Researcher: The target is the N-terminal domain of a NifU-type iron-sulfur cluster assembly protein from the Terrabacteria group.

Its sequence: MDLKKDKTDEIKDETTEAKKILAKNELVKSGYSEIVIDHWLNPRNLGKIQNYNGYSGKISSSCGDSMWVWLKIENGTVKNATFLSDICIGAVSAGSMMTEMIKGKEISKILTISDHDILRELGGLPAQYEHCAGLAQKTLKFAIADYNAYKAAPWKKLYEQK

The starting minibinder, of 94 residues: DDDDDDDDDDDADSRIKARVAAPLEKKYREKLIEDGKSKKDIDLAIRLGRLYALLASPKQFRQNLEYIAEMFGIEEEDELIAAFDEELAKVRAQ

What is the site like?

Modeller: It spans target helices bearing Ala23, Glu26, Leu27, Trp40 and Leu41, and nearby loops and strands, including Ile87. Every structure and outcome here is a computed prediction, with no binding measurements behind it. Each round is compared with the reference, the best design so far.

Researcher: The first round changes binder Asp7 to Gly and Phe72 to Trp. Asp7 has no steady contact, while Phe72, in helix 3, rests on target Ile87.

Modeller: Predicted affinity is essentially unchanged, so the reference stays. Gly7 is also free, and Trp72 still meets Ile87. The pose shifts, trading some contacts for others, and the larger ring brings no apparent advantage.

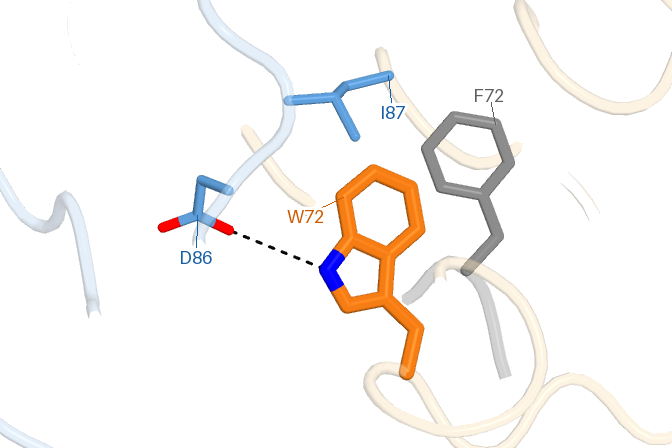
Phe72 to Trp near target Asp86 and Ile87, with the old side chain gray, the new one orange and target residues blue. Each close-up shows one of several predicted models, with close polar atoms joined by dashes; the description keeps to bonds found in a majority of the models.

Researcher: What about Asp8 to Tyr with Tyr52 to Val? Asp8 has no regular partner; Tyr52, in helix 2, lies against target Trp40 and Leu41.

Modeller: Predicted affinity decreases sharply, and no reliable pose emerges. Valine is probably too short to cover that hydrophobic patch, though Tyr8 could contribute.

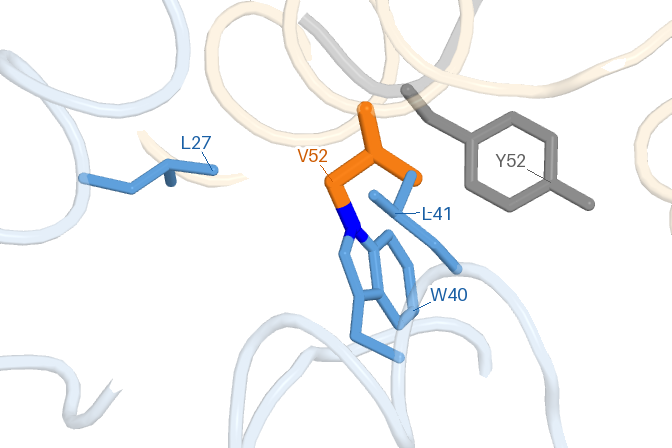
Tyr52 to Val beside target Leu27, Trp40 and Leu41.

Researcher: Next, Leu55 to Val and Ala56 to Val. Leu55 contacts target Lys20, Ala23 and Leu41, and Ala56 grazes Leu41.

Modeller: The calculation strongly disfavors the pair and cannot place the binder confidently. Valine shortens one side chain and widens the other, and its branching may strain the end of helix 2.

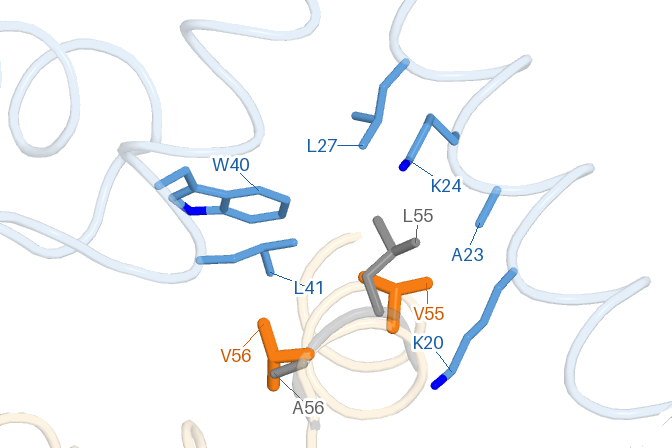
Leu55 to Val and Ala56 to Val, overlaid on the reference pose, near target Lys20, Ala23, Trp40 and Leu41.

Researcher: And Tyr28 to Leu with Asn64 to Tyr? Tyr28, in helix 1, touches target Ile87; Asn64, in helix 3, touches Pro43.

Modeller: This variant is predicted to bind far more weakly, with its placement uncertain. Losing the ring at 28 may uncover Ile87, or Tyr64 may fit poorly.

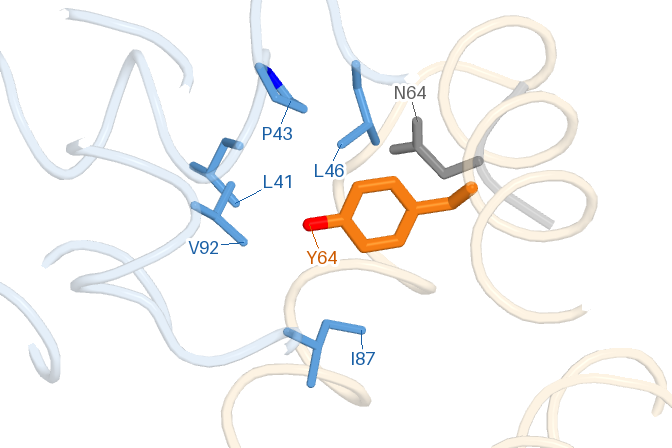
Asn64 to Tyr near target Leu41, Pro43, Leu46 and Ile87.

Researcher: Now Leu51 to Trp and Leu54 to Trp. Leu51 sits against target Ala23, Glu26 and Leu27, and Leu54 against Lys19.

Modeller: The predicted effect is strongly negative, leaving no trustworthy pose. Two bulky indoles plausibly crowd the target helix.

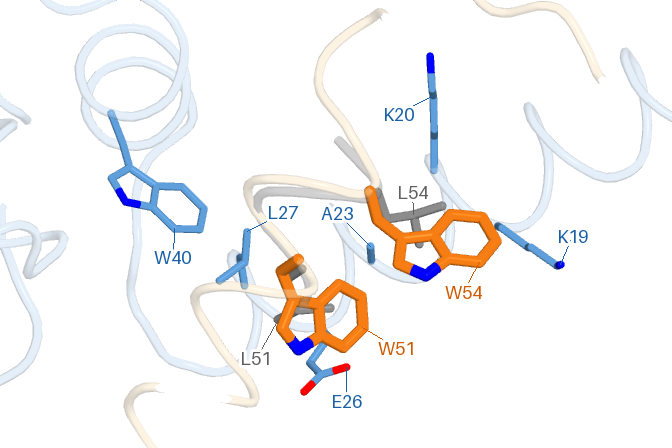
Leu51 to Trp and Leu54 to Trp, overlaid on the reference pose, near target Lys19, Ala23, Glu26 and Leu27.

Researcher: How about Asn64 to Phe and Phe72 to Met? The old residues touch target Pro43 and Ile87, respectively.

Modeller: Predicted affinity increases, and both edits enter the reference. Phe64 now lies on Ile87, Met72 has no steady contact, and binder Gln60 reaches target Leu41. Position 64 may cover the greasy Ile87 from a better angle, but neither edit is isolated.

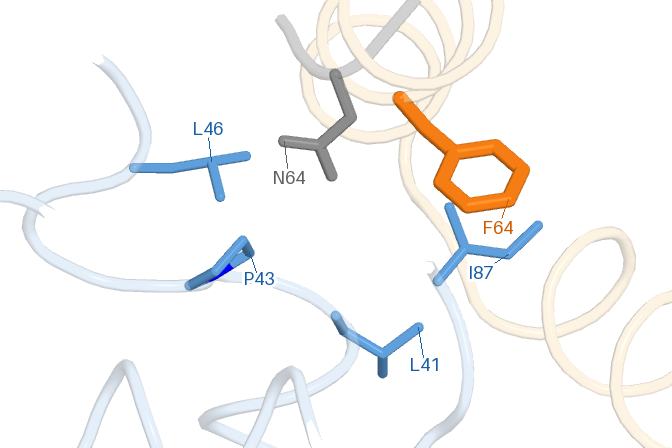
Asn64 to Phe near target Leu41, Pro43, Leu46 and Ile87.

Researcher: Then Asp11 to Glu and Asp41 to Lys. Asp11, in a loop, forms a salt bridge with target Lys12; Asp41 has no lasting contact.

Modeller: That is computed to be unfavorable. Glu11 keeps the charge but loses the bridge, and Lys41 only brushes target Cys63. The lost ion pair may explain it.

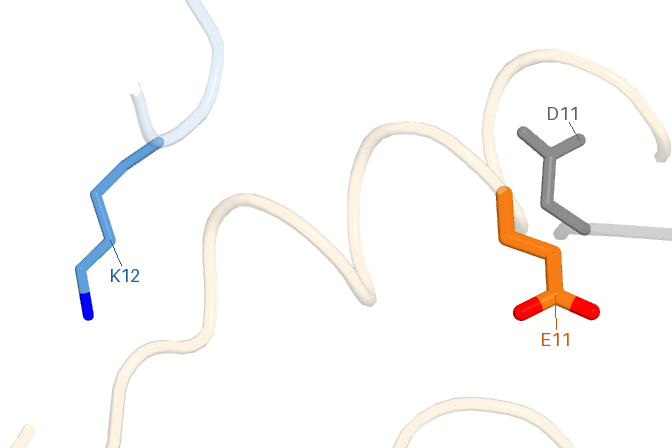
Asp11 to Glu beside target Lys12.

Researcher: What of Leu48 to Asn and Ile68 to Gly? Leu48, in helix 2, contacts target Tyr32 and Tyr129; Ile68, in helix 3, contacts Ile87.

Modeller: The variant is predicted to bind more tightly and becomes the reference. Asn48 packs against Tyr32 and hydrogen-bonds to it, while Gly68 scarcely meets Ile87. The pose shifts: binder Lys31 pairs with target Asp86, and Met72 reaches Ile87. Less bulk may let the binder settle around its polar contacts, though the edits share the credit.

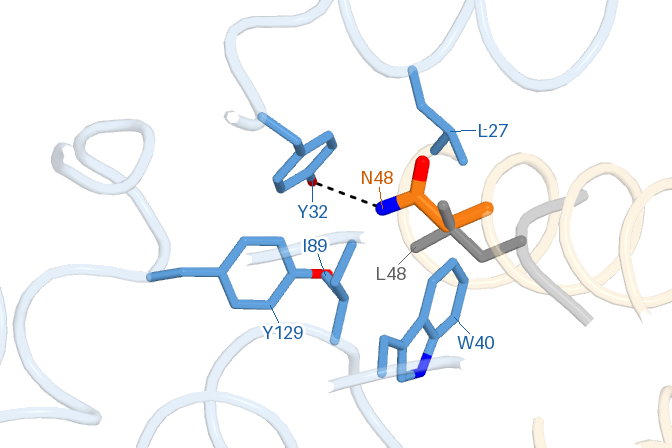
Leu48 to Asn among target Leu27, Tyr32, Trp40, Ile89 and Tyr129.

Researcher: Next come Arg47 to Lys and Gln94 to Glu. Arg47 makes a salt bridge with target Glu26 and a hydrogen bond to Ser30; Gln94 grazes Lys5.

Modeller: The predicted effect is neutral, and the reference holds. Lys47 keeps the bridge without the hydrogen bond, and Glu94 has no steady partner. The positive charge seems to matter more than the Ser30 bond.

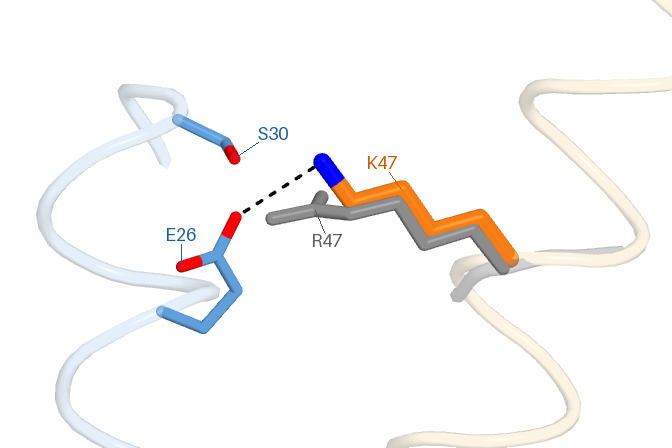
Arg47 to Lys beside target Glu26 and Ser30.

Researcher: And Gly68 to Tyr with Val91 to Met? The old residues lightly touch target Ile87 and Lys5, respectively.

Modeller: Predicted affinity decreases. Tyr68 rests on Ile87, but Met72 loses that contact, Asn48 stops packing against Tyr32, and Met91 is unengaged. A large residue at 68 may displace its neighbors.

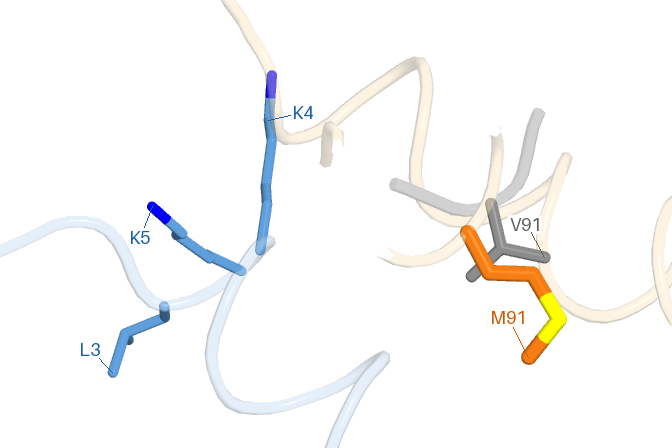
Val91 to Met near target Leu3, Lys4 and Lys5.

Researcher: Now Ala56 to Ser and Gln94 to His. Ala56 skims target Leu41, and Gln94 skims Lys5.

Modeller: The calculation disfavors this pair. Ser56 still skims Leu41, His94 has no stable contact, and Asn48 loses its packing on Tyr32. These small contact changes offer no clear explanation.

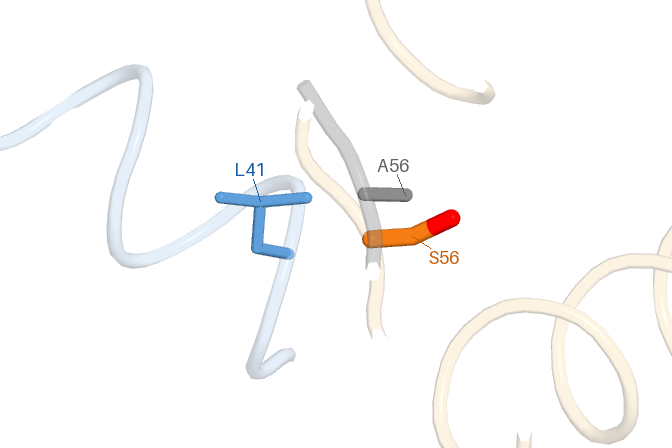
Ala56 to Ser beside target Leu41.

Researcher: What about Lys31 to Arg and Phe64 to Met? Lys31 pairs with target Asp86, and Phe64 covers Ile87.

Modeller: Predicted affinity stays about level, so neither is kept. Arg31 preserves the salt bridge, while Met64 makes no steady contact. The ring at 64 therefore looks dispensable in this setting.

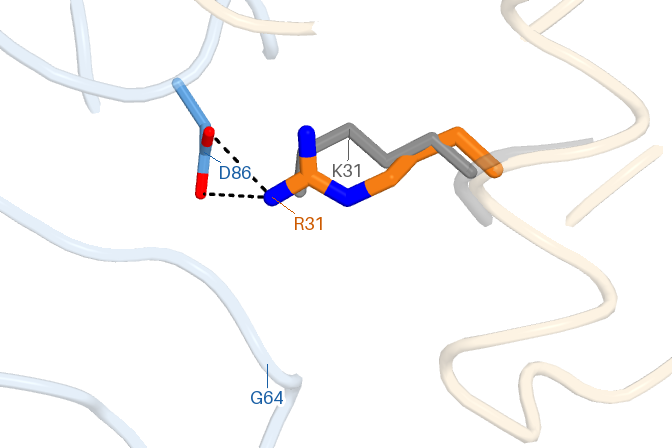
Lys31 to Arg near target Gly64 and Asp86.

Researcher: Then Ala45 to Pro and Leu51 to Phe. Ala45 grazes target Tyr129; Leu51 contacts Ala23, Glu26 and Leu27.

Modeller: The binder is predicted to bind more weakly. Both positions keep their partners, but Arg47 loses its bridge to target Glu26. The ring may disturb that pair, or proline may distort helix 2.

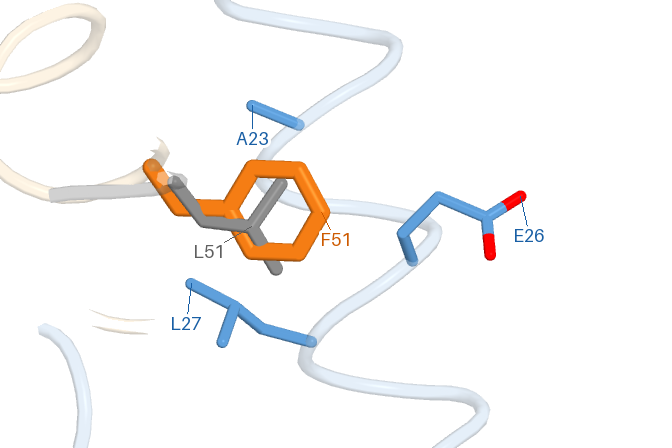
Leu51 to Phe against target Ala23, Glu26 and Leu27.

Researcher: How about Arg47 to Thr and Leu54 to Pro? Arg47 engages target Glu26 and Ser30, and Leu54 now rests on Ala23.

Modeller: These are computed to be highly unfavorable, with no dependable pose. Threonine cannot form the salt bridge, and proline interrupts helical hydrogen bonding, so either could be responsible.

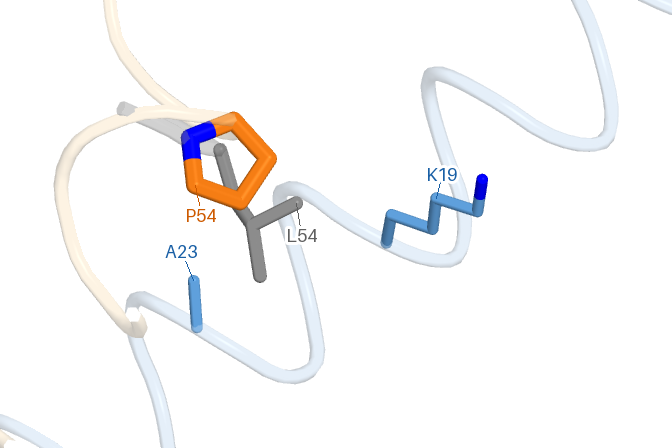
Leu54 to Pro, overlaid on the reference pose, near target Lys19 and Ala23.

Researcher: Next, Asn48 to Ala and Tyr52 to Leu. Asn48 hydrogen-bonds to target Tyr32, and Tyr52 covers Trp40 and Leu41.

Modeller: Predicted affinity decreases greatly. In a shifted pose, Ala48 just brushes Trp40 and Ile89, and Leu52 retains only Trp40. Losing both the hydrogen bond and the aromatic surface probably loosens helix 2.

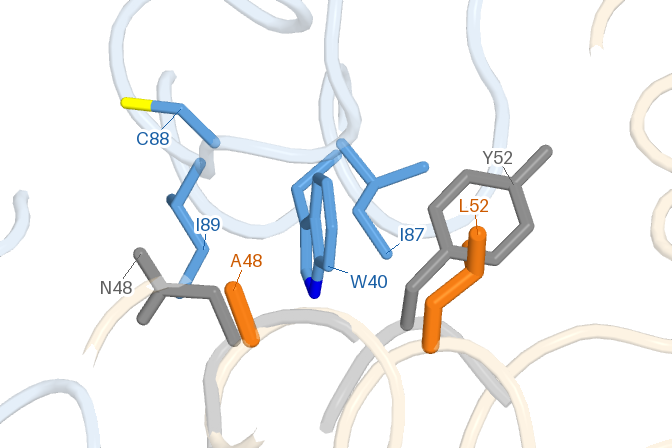
Asn48 to Ala and Tyr52 to Leu, with the old binder overlaid on the new pose, near target Trp40, Ile87, Cys88 and Ile89.

Researcher: And Tyr52 to Ile with Val91 to Gln? Tyr52 lies on target Trp40 and Leu41, while Val91 grazes Lys5.

Modeller: The predicted effect is negative. Ile52 keeps both partners and adds Leu27 and Ile37, while Gln91 has none. However, the pose shifts, and binder Lys37, Leu44 and Phe64 lose contacts with target Asp65, Gln128 and Ile87. Tyrosine may hold a better overall orientation.

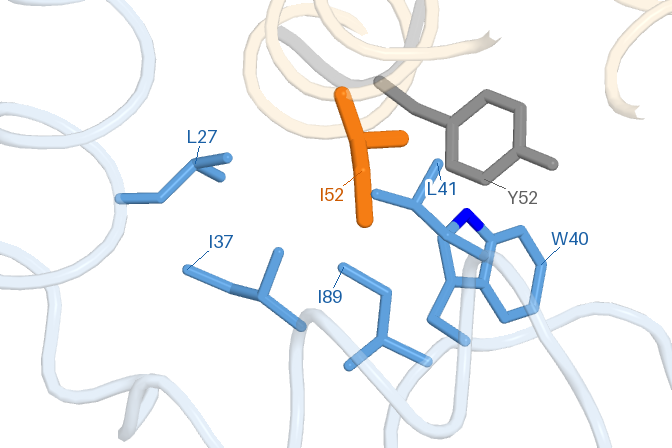
Tyr52 to Ile among target Leu27, Ile37, Trp40, Leu41 and Ile89.

Researcher: Which design is best overall?

Modeller: The one carrying Leu48 to Asn, Asn64 to Phe, Ile68 to Gly and Phe72 to Met. It is predicted to bind far more tightly than the start, with a confidently modelled interface.

Its sequence: DDDDDDDDDDDADSRIKARVAAPLEKKYREKLIEDGKSKKDIDLAIRNGRLYALLASPKQFRQFLEYGAEMMGIEEEDELIAAFDEELAKVRAQ

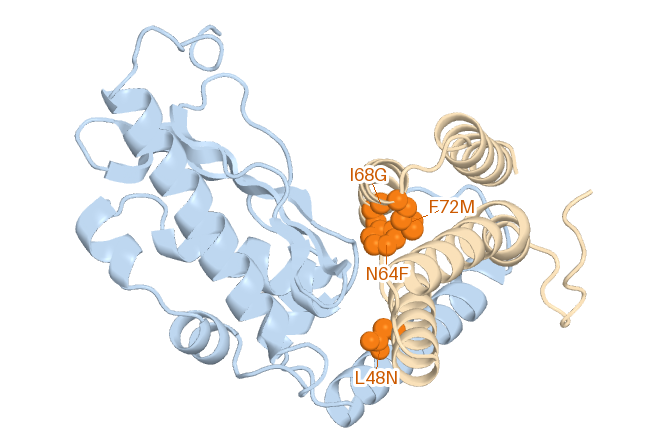
The final complex, with the target pale blue, the binder pale orange and side chains that differ from the start as orange spheres.

Researcher: So what does this target want from a binder?

Modeller: Edits came in pairs, so single-position preferences are inferences. Along helix 2, the predictions favor leucines at 51, 54 and 55 against the target helix around Ala23, and tyrosine at 52 over Trp40 and Leu41. They favor asparagine at 48 for target Tyr32, and arginine or lysine at 47 and 31, opposite Glu26 and Asp86.

Target Ile87 suits a hydrophobic surround, here binder Tyr28, Phe64 and Met72, with methionine tolerated at 64 and little bulk at 68. The predictions argue against prolines in helix 2, large rings at 51 and 54, aliphatic replacements for Tyr52, and extra local packing that costs contacts elsewhere.